The target is an ATP-grasp domain-containing protein from Serratia: MNEKLGIPLKVWNGIEFGSYIEIAQEVQSKSDDTKRWIALYALQKMTEEMKNSVHSYDFIKKSKDFMYCVVDFEIPIRIIEFNDGFDVGDAVNLKYFTADTEDELVSIFKKEGINPELFVPPWRCDYPT

The starting antibody Fv, numbered sequentially along each chain: VH: QVQLVQSGAEVKKPGASVKVSCKASGYNLFGAYIEWVRQAPRQGLEWMGEIDFGDGSTRLNQKFKDRVTMTRDTSTSTVYMELSSLRSEDTAVYYCARSPYRFLIRYWGQGTLVTVSS VL: DIVMTQTPLSLSVTPGQPASISCRSSQSLENDFGYIMTYWYLHKPGQPPQLLIYEADYRDSGVPDRFSGSGSGTDFTLKISRVEAEDVGVYYCMQLVQYPYTFGGGTKVEIK

This is the structural model for those sequences.
């Protein structure tokens, strides 16, 4: 466990080594028609090319000067079930929060009711990638 | 989810080269690695190499030494594998597959049959 | 290179009966982050390989719960609690701990 953030140490080490730039959890959706994820992006691990790519998400481009970004979004189940592919670009009800310090991340977790112990690498919660 | 669409089957002569394409649809490949795996008739799966889509760097199986080249085109979300100096034993189905952050290979292209006729 | 040795080479199973496939590696498959980088694939004729188990014992999404993986260090096992007709194909273990990535030689599973 990372004691300050409350994130499992093995999961956080992958961020620090650069094995992945985001971690996520699937959470209870606000409606029966959607699935919902919360993700934490370590923006400082992204290159400027990655942040500014035409393929990069709007919330990444708008957050590029911060150390971290937390995003909360839903994807309609019909898109998940019927499209050839989907990603965070198909999200509805997307909101995001930026942070420069771990203390600011902890404040976001508390304000938004995010349990940091539930973060996993993206592939373990079928994060839309 | 992610879909990987490969170019069509090819028939080649010994000594020629083949270039197989792999296009990702519905996904940004930045932060992804594309693996190339082949299977010759009546043989097992064999890893050929990978390309980091983000910076274009590669890791290649030494077995292929200087015969394999992997490239990517960020504007079309496409990677390419080129195998040169073809021999009959290079007859195989060639797969591209996506490796999120080198932790698993989950998404596979449909495969491209390359036949090298002697 | 890490050698991945699978046993048996082939397996003929009565429908509804269990099956077990072994994979042994020439060295530990734990990476620097503490992940066990061992994977199981099913390759059916005319289809690309399908991921079944990742990191030794995690079932991929959509894979039936009759499939399970176990093991650590150098010894890994895939179990099918009840073999069904759609389980026919060649099973491969794979490691992603170091280059070059390597597969086991395969285990052909058939229904008798």
């Amino acid at each position: 466990m990372n004691e300050k953030l409350g994130i499992p140490l093995k999961v956080w080490n992958g961020i620090e080594f650069g094995s992945y730039i985001e971690i996520a959890q699937e959470v209870q959706s606000k409606s029966d028609d959607t699935k919902r994820w919360i993700a934490l992006y370590a923006l400082q691990k992204m290159t400027e090319e990655m942040k500014n790519s035409v393929h990069s998400y709007d919330f990444i481009k708008k957050s590029k000067d911060f150390m971290y970004c937390v995003v909360d979004f839903e994807i309609p189940i019909r898109i998940i079930e019927f499209n050839d592919g989907f990603d965070v670009g198909d999200a509805v009800n997307l909101k995001y929060f930026t942070a420069d310090t771990e203390d600011e991340l902890v404040s976001i977790f508390k304000k938004e009711g995010i349990n940091p112990e539930l973060f996993v690498p993206p592939w373990r919660c079928d994060y839309p990638t | 989810q992610v879909q990987l669409v490969q170019s069509g089957a090819e028939v080649k002569k010994p000594g020629a080269s083949v270039k197989v394409s792999c296009k990702a649809s519905g996904y940004n490949l930045f932060g992804a690695y594309i693996e190339w795996v082949r299977q010759a008739p009546r043989q097992g799966l064999e890893w050929m190499g990978e390309i980091d889509f983000g910076d274009g760097s590669t890791r290649l199986n030494q077995k292929f030494k200087d015969r394999v080249t992997m490239t990517r085109d960020t504007s079309t979300s496409t990677v390419y594998m080129e195998l040169s100096s073809l021999r009959s034993e290079d007859t195989a189905v060639y797969y591209c597959a996506r490796s999120p952050y080198r932790f698993l290979i989950r998404y596979w292209g449909q495969g491209t049959l390359v036949t090298v006729s002697s | 290179d890490i050698v991945m040795t699978q046993t048996p080479l082939s397996l003929s199973v009565t429908p509804g009966q269990p099956a077990s496939i072994s994979c042994r590696s020439s060295q530990s498959l734990e990476n620097d982050f503490g992940y066990i980088m061992t994977y199981w694939y099913l390759h059916k004729p005319g289809q690309p390989p399908q991921l079944l188990i990742y990191e030794a014992d995690y079932r991929d999404s959509g894979v039936p719960d009759r499939f399970s993986g176990s093991g650590s260090g150098t010894d890994f096992t895939l179990k099918i609690s009840r073999v069904e007709a759609e389980d026919v194909g060649v099973y491969y273990c794979m490691q992603l701990v170091q280059y070059p990535y390597t597969f086991g030689g395969g285990t052909k599973v058939e229904i008798k």

All structures and binding outcomes here come from prediction rather than measurement.

Trial 1. Could you tell me whether VH L104W improves this binder's affinity for the target?

Prediction: No, expected affinity drops sharply. VH L104, in CDR-H3, rests against target W123, and with tryptophan there the binder has no reliable docked position. The larger ring probably does not fit. The starting design remains the parent, the best design so far, on which the next trial builds.

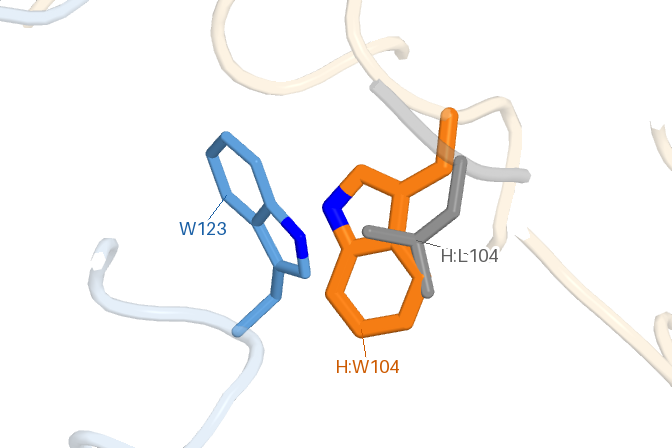
VH L104W beside target W123, with the old side chain gray, the new one orange and target residues blue. The close-ups each come from a single predicted structure, whose polar contacts are dashed; the discussion ignores those that don't recur across predictions.

Trial 2. What's the effect of VL S61R on binding?

Prediction: Negative, and strongly so in the model. VL S61, in CDR-L2, only grazes target D126. Arginine could in principle pair with that aspartate, yet no convincing complex emerges. Its bulk may outweigh the favorable charge.

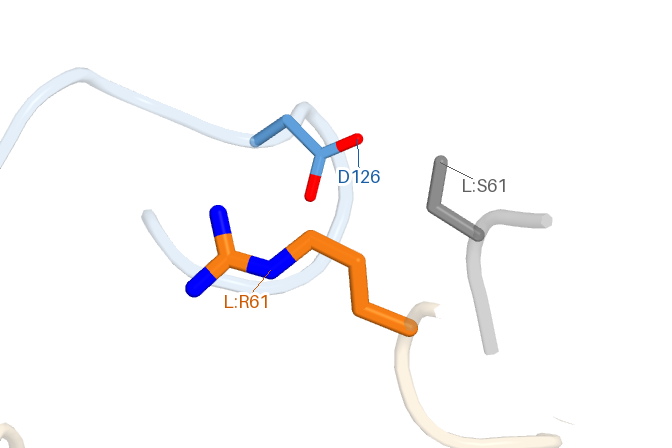
VL S61R beside target D126.

Trial 3. Is binding lost with VH R98N?

Prediction: Yes, computed binding declines steeply. VH R98, in CDR-H3, just brushes target T129, too little contact to explain why the variant's placement becomes uncertain. The arginine may instead support the shape of its loop.

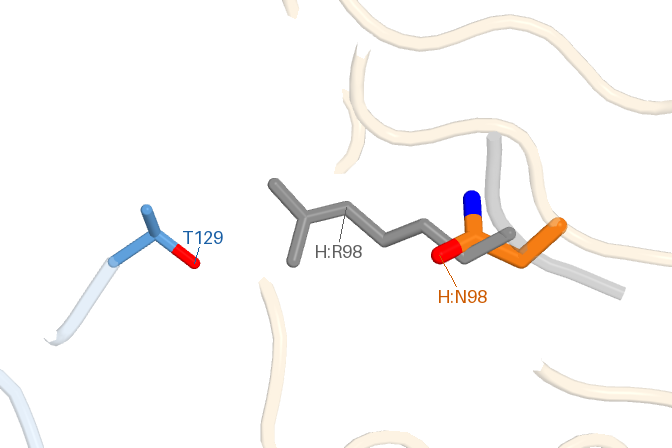
VH R98N beside target T129.

Trial 4. Can you explain what VH Y101H does to binding?

Prediction: It greatly enhances modelled binding. The CDR-H3 tyrosine lies against target Y20, E22, P122 and W123 and hydrogen-bonds to E22. Histidine keeps target P122 and W123 but trades the others for Y127 and T129, with a hydrogen bond to the Y127 backbone.

Elsewhere, VH Y27 reaches target G85, VH F30 meets target S56, and the VH L29 backbone hydrogen-bonds to target H55. The smaller polar ring seems to let the binder settle differently. This variant becomes the parent.

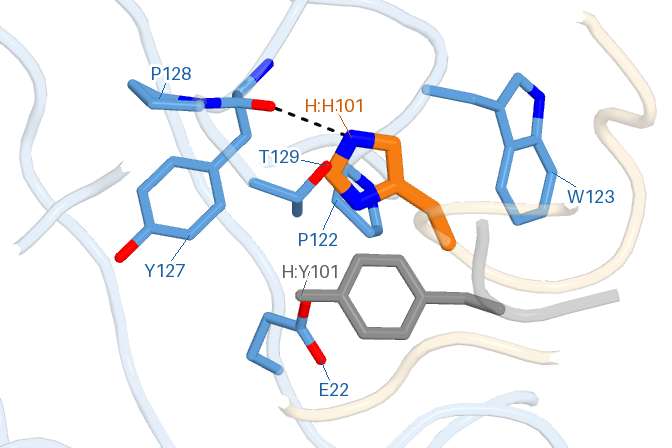
VH Y101H among target E22, P122, W123, Y127 and T129, with the earlier binder overlaid on the variant's pose.

Trial 5. Could you tell me whether VH F53Y, VL Y54I and VL E55Y together improve affinity?

Prediction: No, expected affinity falls a long way. In the parent, VH F53 in CDR-H2 touches target H55, and framework residue VL Y54 touches target W123. VL E55, in CDR-L2, hydrogen-bonds to target W123 and forms a salt bridge with R124. The variant cannot be placed with confidence. Losing that charge pair is a plausible cause, but no substitution is tested separately here.

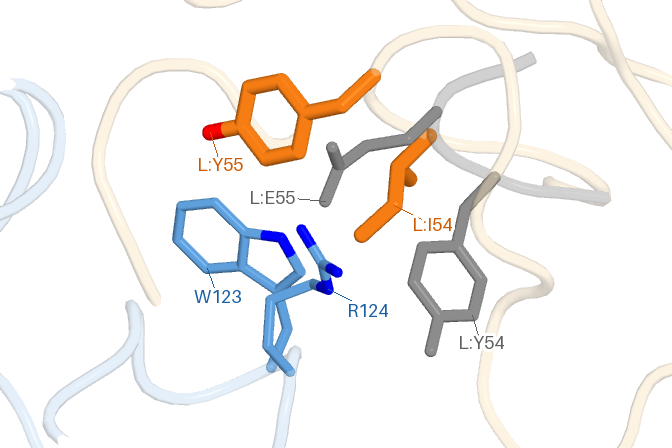
VL E55Y and Y54I beside target W123 and R124.

Trial 6. What's the effect of VH F30I on binding?

Prediction: Negative, by a wide computed margin. VH F30, in CDR-H1, nestles among target M46, M50, H55, S56, Y57 and I60. With isoleucine, the docking is unresolved. In this parent's pose, the smaller branched side chain may be unable to span that largely hydrophobic patch.

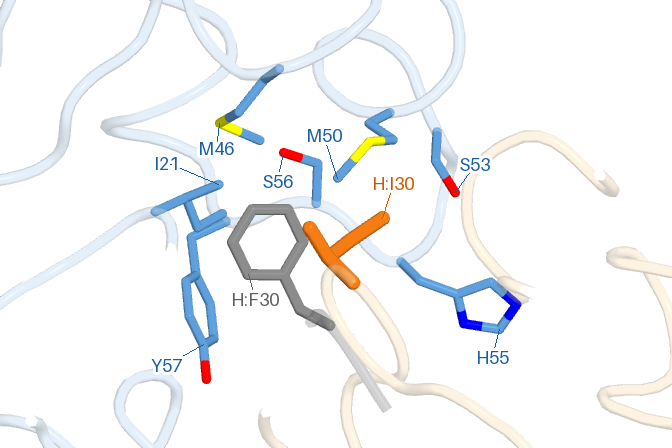
VH F30I among target I21, M46, M50, H55, S56 and Y57.

Trial 7. Is binding lost with VL Y35Q?

Prediction: Yes, modelled binding declines severely. VL Y35, in CDR-L1, lies against target K10, P121 and R124, whereas the glutamine variant gives no dependable complex. A flat ring probably suits the proline and the hydrocarbon stems of lysine and arginine better than a flexible amide does.

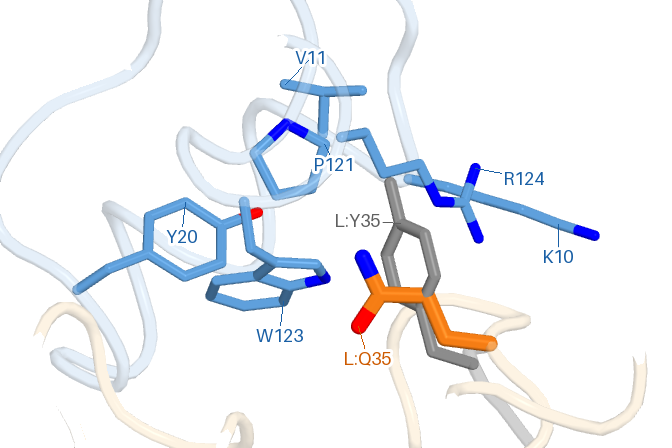
VL Y35Q near target K10, V11, P121 and R124.

Trial 8. Can you explain what VL Y35F does to binding?

Prediction: It enhances computed binding. Phenylalanine keeps target K10 and P121 and exchanges R124 for V11, suggesting that the ring is what matters and suits these nonpolar neighbors better without its hydroxyl. Farther off, VH T74 gains contact with target H55, VH L29 and F53 lose theirs, and VH N28 leaves target Y57. This variant is the new parent.

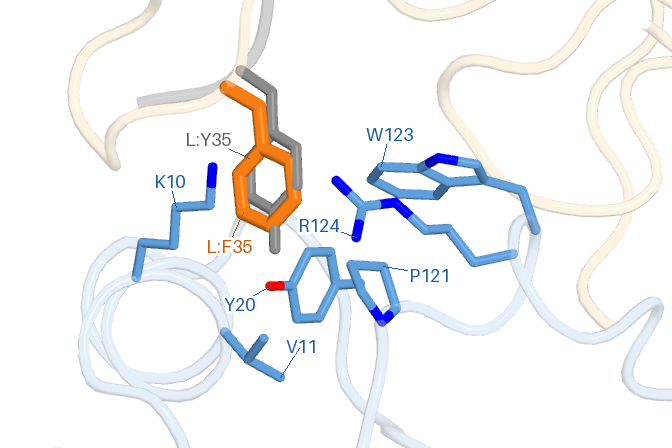
VL Y35F near target K10, V11, P121 and R124.

Trial 9. Would you tell me whether VH Y27T, VH F30N and VL M37L together improve affinity?

Prediction: No, expected affinity drops heavily. In the parent, VH Y27 in CDR-H1 meets target G85, VH F30 covers target H55, S56 and Y57, and VL M37 in CDR-L1 touches target W123. No trustworthy arrangement is found for the variant. Polar asparagine may be a poor replacement for VH F30, though the three effects cannot be separated.

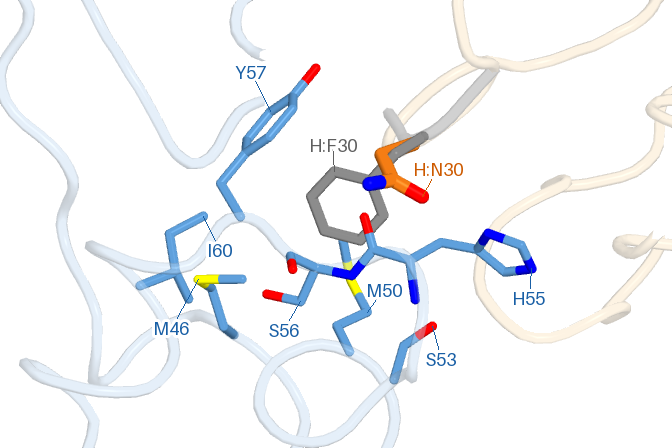
VH F30N among target M46, M50, H55, S56 and Y57, with the variant overlaid on the earlier design's pose.

Trial 10. What's the effect of VH Y27N on binding?

Prediction: Neutral, with modelled binding about the same. Asparagine touches target D87 where tyrosine touches G85, and VH Q1 gains a backbone hydrogen bond with target D84. This polar target loop apparently does not require an aromatic partner. The parent keeps its tyrosine.

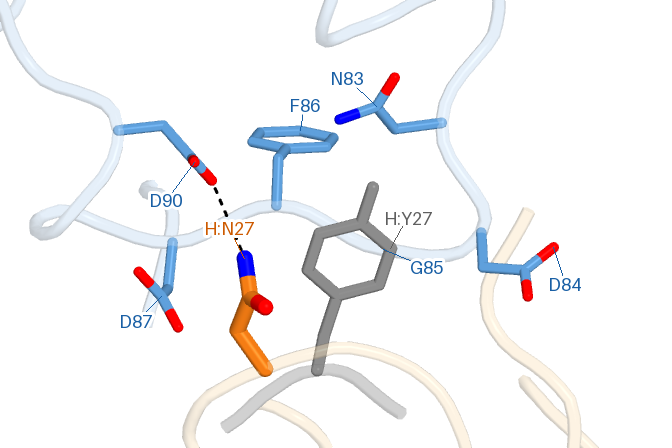
VH Y27N beside target D84, G85 and D87.

Trial 11. Is binding lost with VH F30I, VH H101Y and VL F33L together?

Prediction: No, the model shows a gain. VH I30 sits against hydrophobic target I21, M46 and M50, in place of the phenylalanine's H55, S56 and Y57. The restored VH Y101 keeps target P122 and W123 and swaps Y127 and T129 for Y20, I21 and E22, hydrogen-bonding to E22 and the I21 backbone. VL L33, in CDR-L1, retains target N13, G14 and F17 but releases S19 and Y20.

Among other shifts, VH F103 picks up target Y20 and VH R106 hydrogen-bonds to the target W123 backbone, while VH V2 and N28 lose hydrogen bonds. Since VH F30I alone is harmful in trial 6 and histidine beats tyrosine in trial 4, these positions probably depend on their surroundings, and none earns sole credit. All three substitutions pass into the parent.

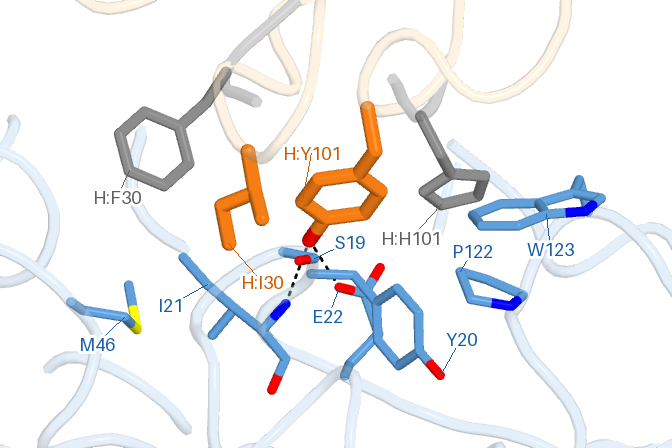
VH H101Y and F30I among target Y20, I21, E22, M46, P122 and W123, with the earlier binder overlaid on the variant's pose.

Trial 12. Can you explain what VL E55Q does to binding?

Prediction: It badly impairs computed binding. VL E55 hydrogen-bonds to target W123 and pairs with target R124, while the glutamine variant finds no well-defined position on the target. Glutamine is similar in size but uncharged, which points to the salt bridge as the important feature.

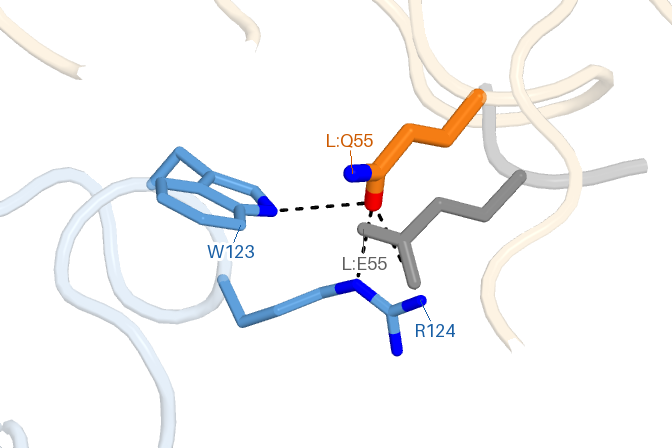
VL E55Q beside target W123 and R124.

Trial 13. Could you tell me whether VL Y58Q improves affinity?

Prediction: No, expected affinity is roughly steady. This CDR-L2 position loses its hydrogen bond to target R124 but still leans on that residue, and VH L29 gains contact with target H55. The hydrogen bond appears dispensable. The parent is unchanged.

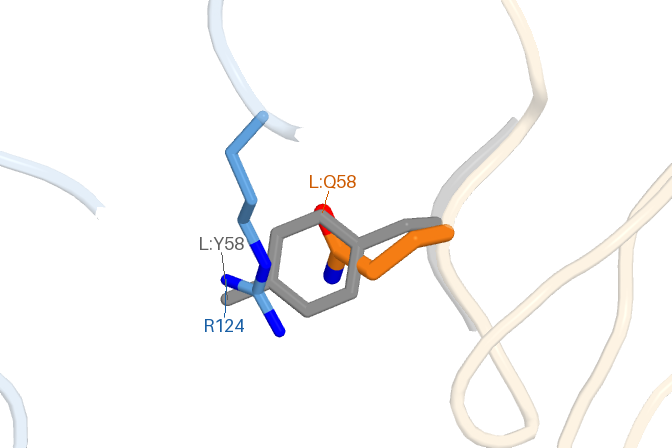
VL Y58Q beside target R124.

Trial 14. What's the combined effect of VH Y27N, F103T and L104I on binding?

Prediction: Negative, with plainly weaker modelled binding. VH N27 preserves the tyrosine's contact with target H55, and VH I104 stays on target W123. In CDR-H3, VH T103 also keeps target W123 but loses S19 and Y20. VH Y101 and R106 no longer press against target W123, although VH Q1 and L29 gain contacts elsewhere. Thinner packing around the target's aromatic rings may be responsible, but no single substitution can be blamed.

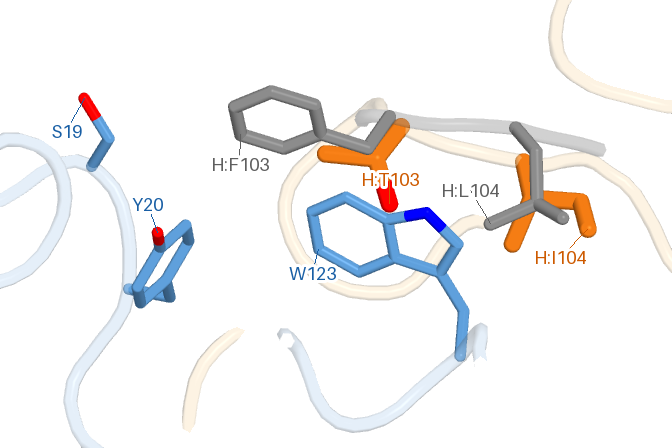
VH F103T and L104I beside target S19, Y20 and W123.

Trial 15. Is binding lost with VL Y54R?

Prediction: Yes, computed binding declines sharply. The framework tyrosine lies against target W123 and R124, and arginine leaves the complex poorly determined. Removing the ring and placing a positive charge near target R124 may both contribute.

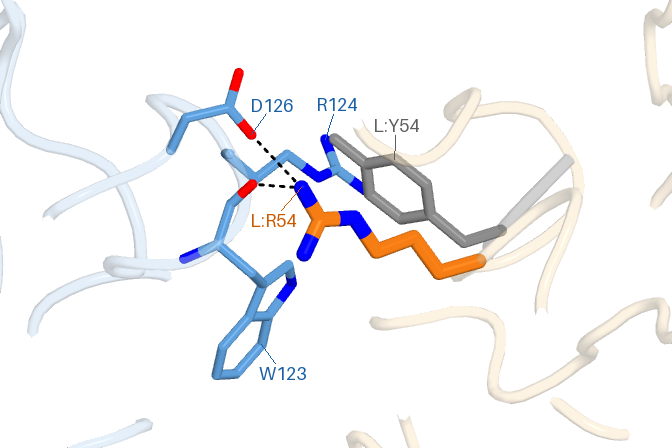
VL Y54R beside target W123, R124 and D126.

The best design overall comes from trial 11 and is predicted to bind far better than the start. It carries VH F30I, VL F33L and VL Y35F, with VH position 101 back at tyrosine.

Its sequence is: VH: QVQLVQSGAEVKKPGASVKVSCKASGYNLIGAYIEWVRQAPRQGLEWMGEIDFGDGSTRLNQKFKDRVTMTRDTSTSTVYMELSSLRSEDTAVYYCARSPYRFLIRYWGQGTLVTVSS VL: DIVMTQTPLSLSVTPGQPASISCRSSQSLENDLGFIMTYWYLHKPGQPPQLLIYEADYRDSGVPDRFSGSGSGTDFTLKISRVEAEDVGVYYCMQLVQYPYTFGGGTKVEIK

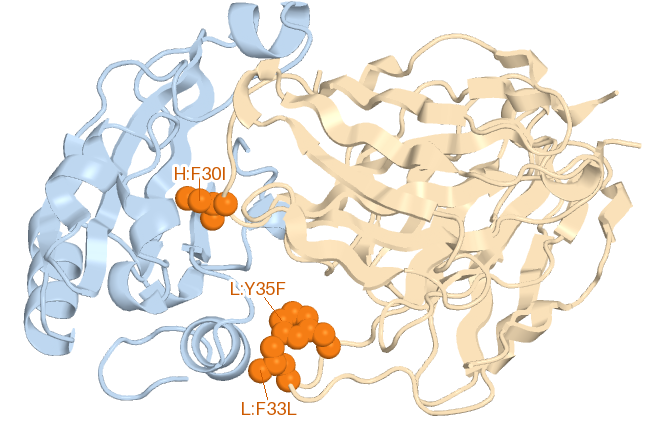
The whole final complex, with the target pale blue, the binder pale orange and side chains that differ from the start as orange spheres.

The predictions favor a binder that surrounds target W123 and R124, using VH Y101, F103 and L104, an aromatic ring at VL 54 and a negative charge at VL 55. Nearby, VH R106 forms a salt bridge with target D126. They also favor nonpolar side chains on the flanks: phenylalanine at VL 35 against target K10 and P121, and a hydrophobic residue at VH 30 by target M46 and M50. Isoleucine there is favored only alongside VH Y101 and VL L33, while phenylalanine suits the design with VH H101.

VH 27 tolerates asparagine and VL 58 tolerates glutamine, with little predicted change. The models argue against extra bulk at VH 104, arginine at VL 54 or 61, asparagine at VH 98, glutamine at VL 35, and removing the charge at VL 55.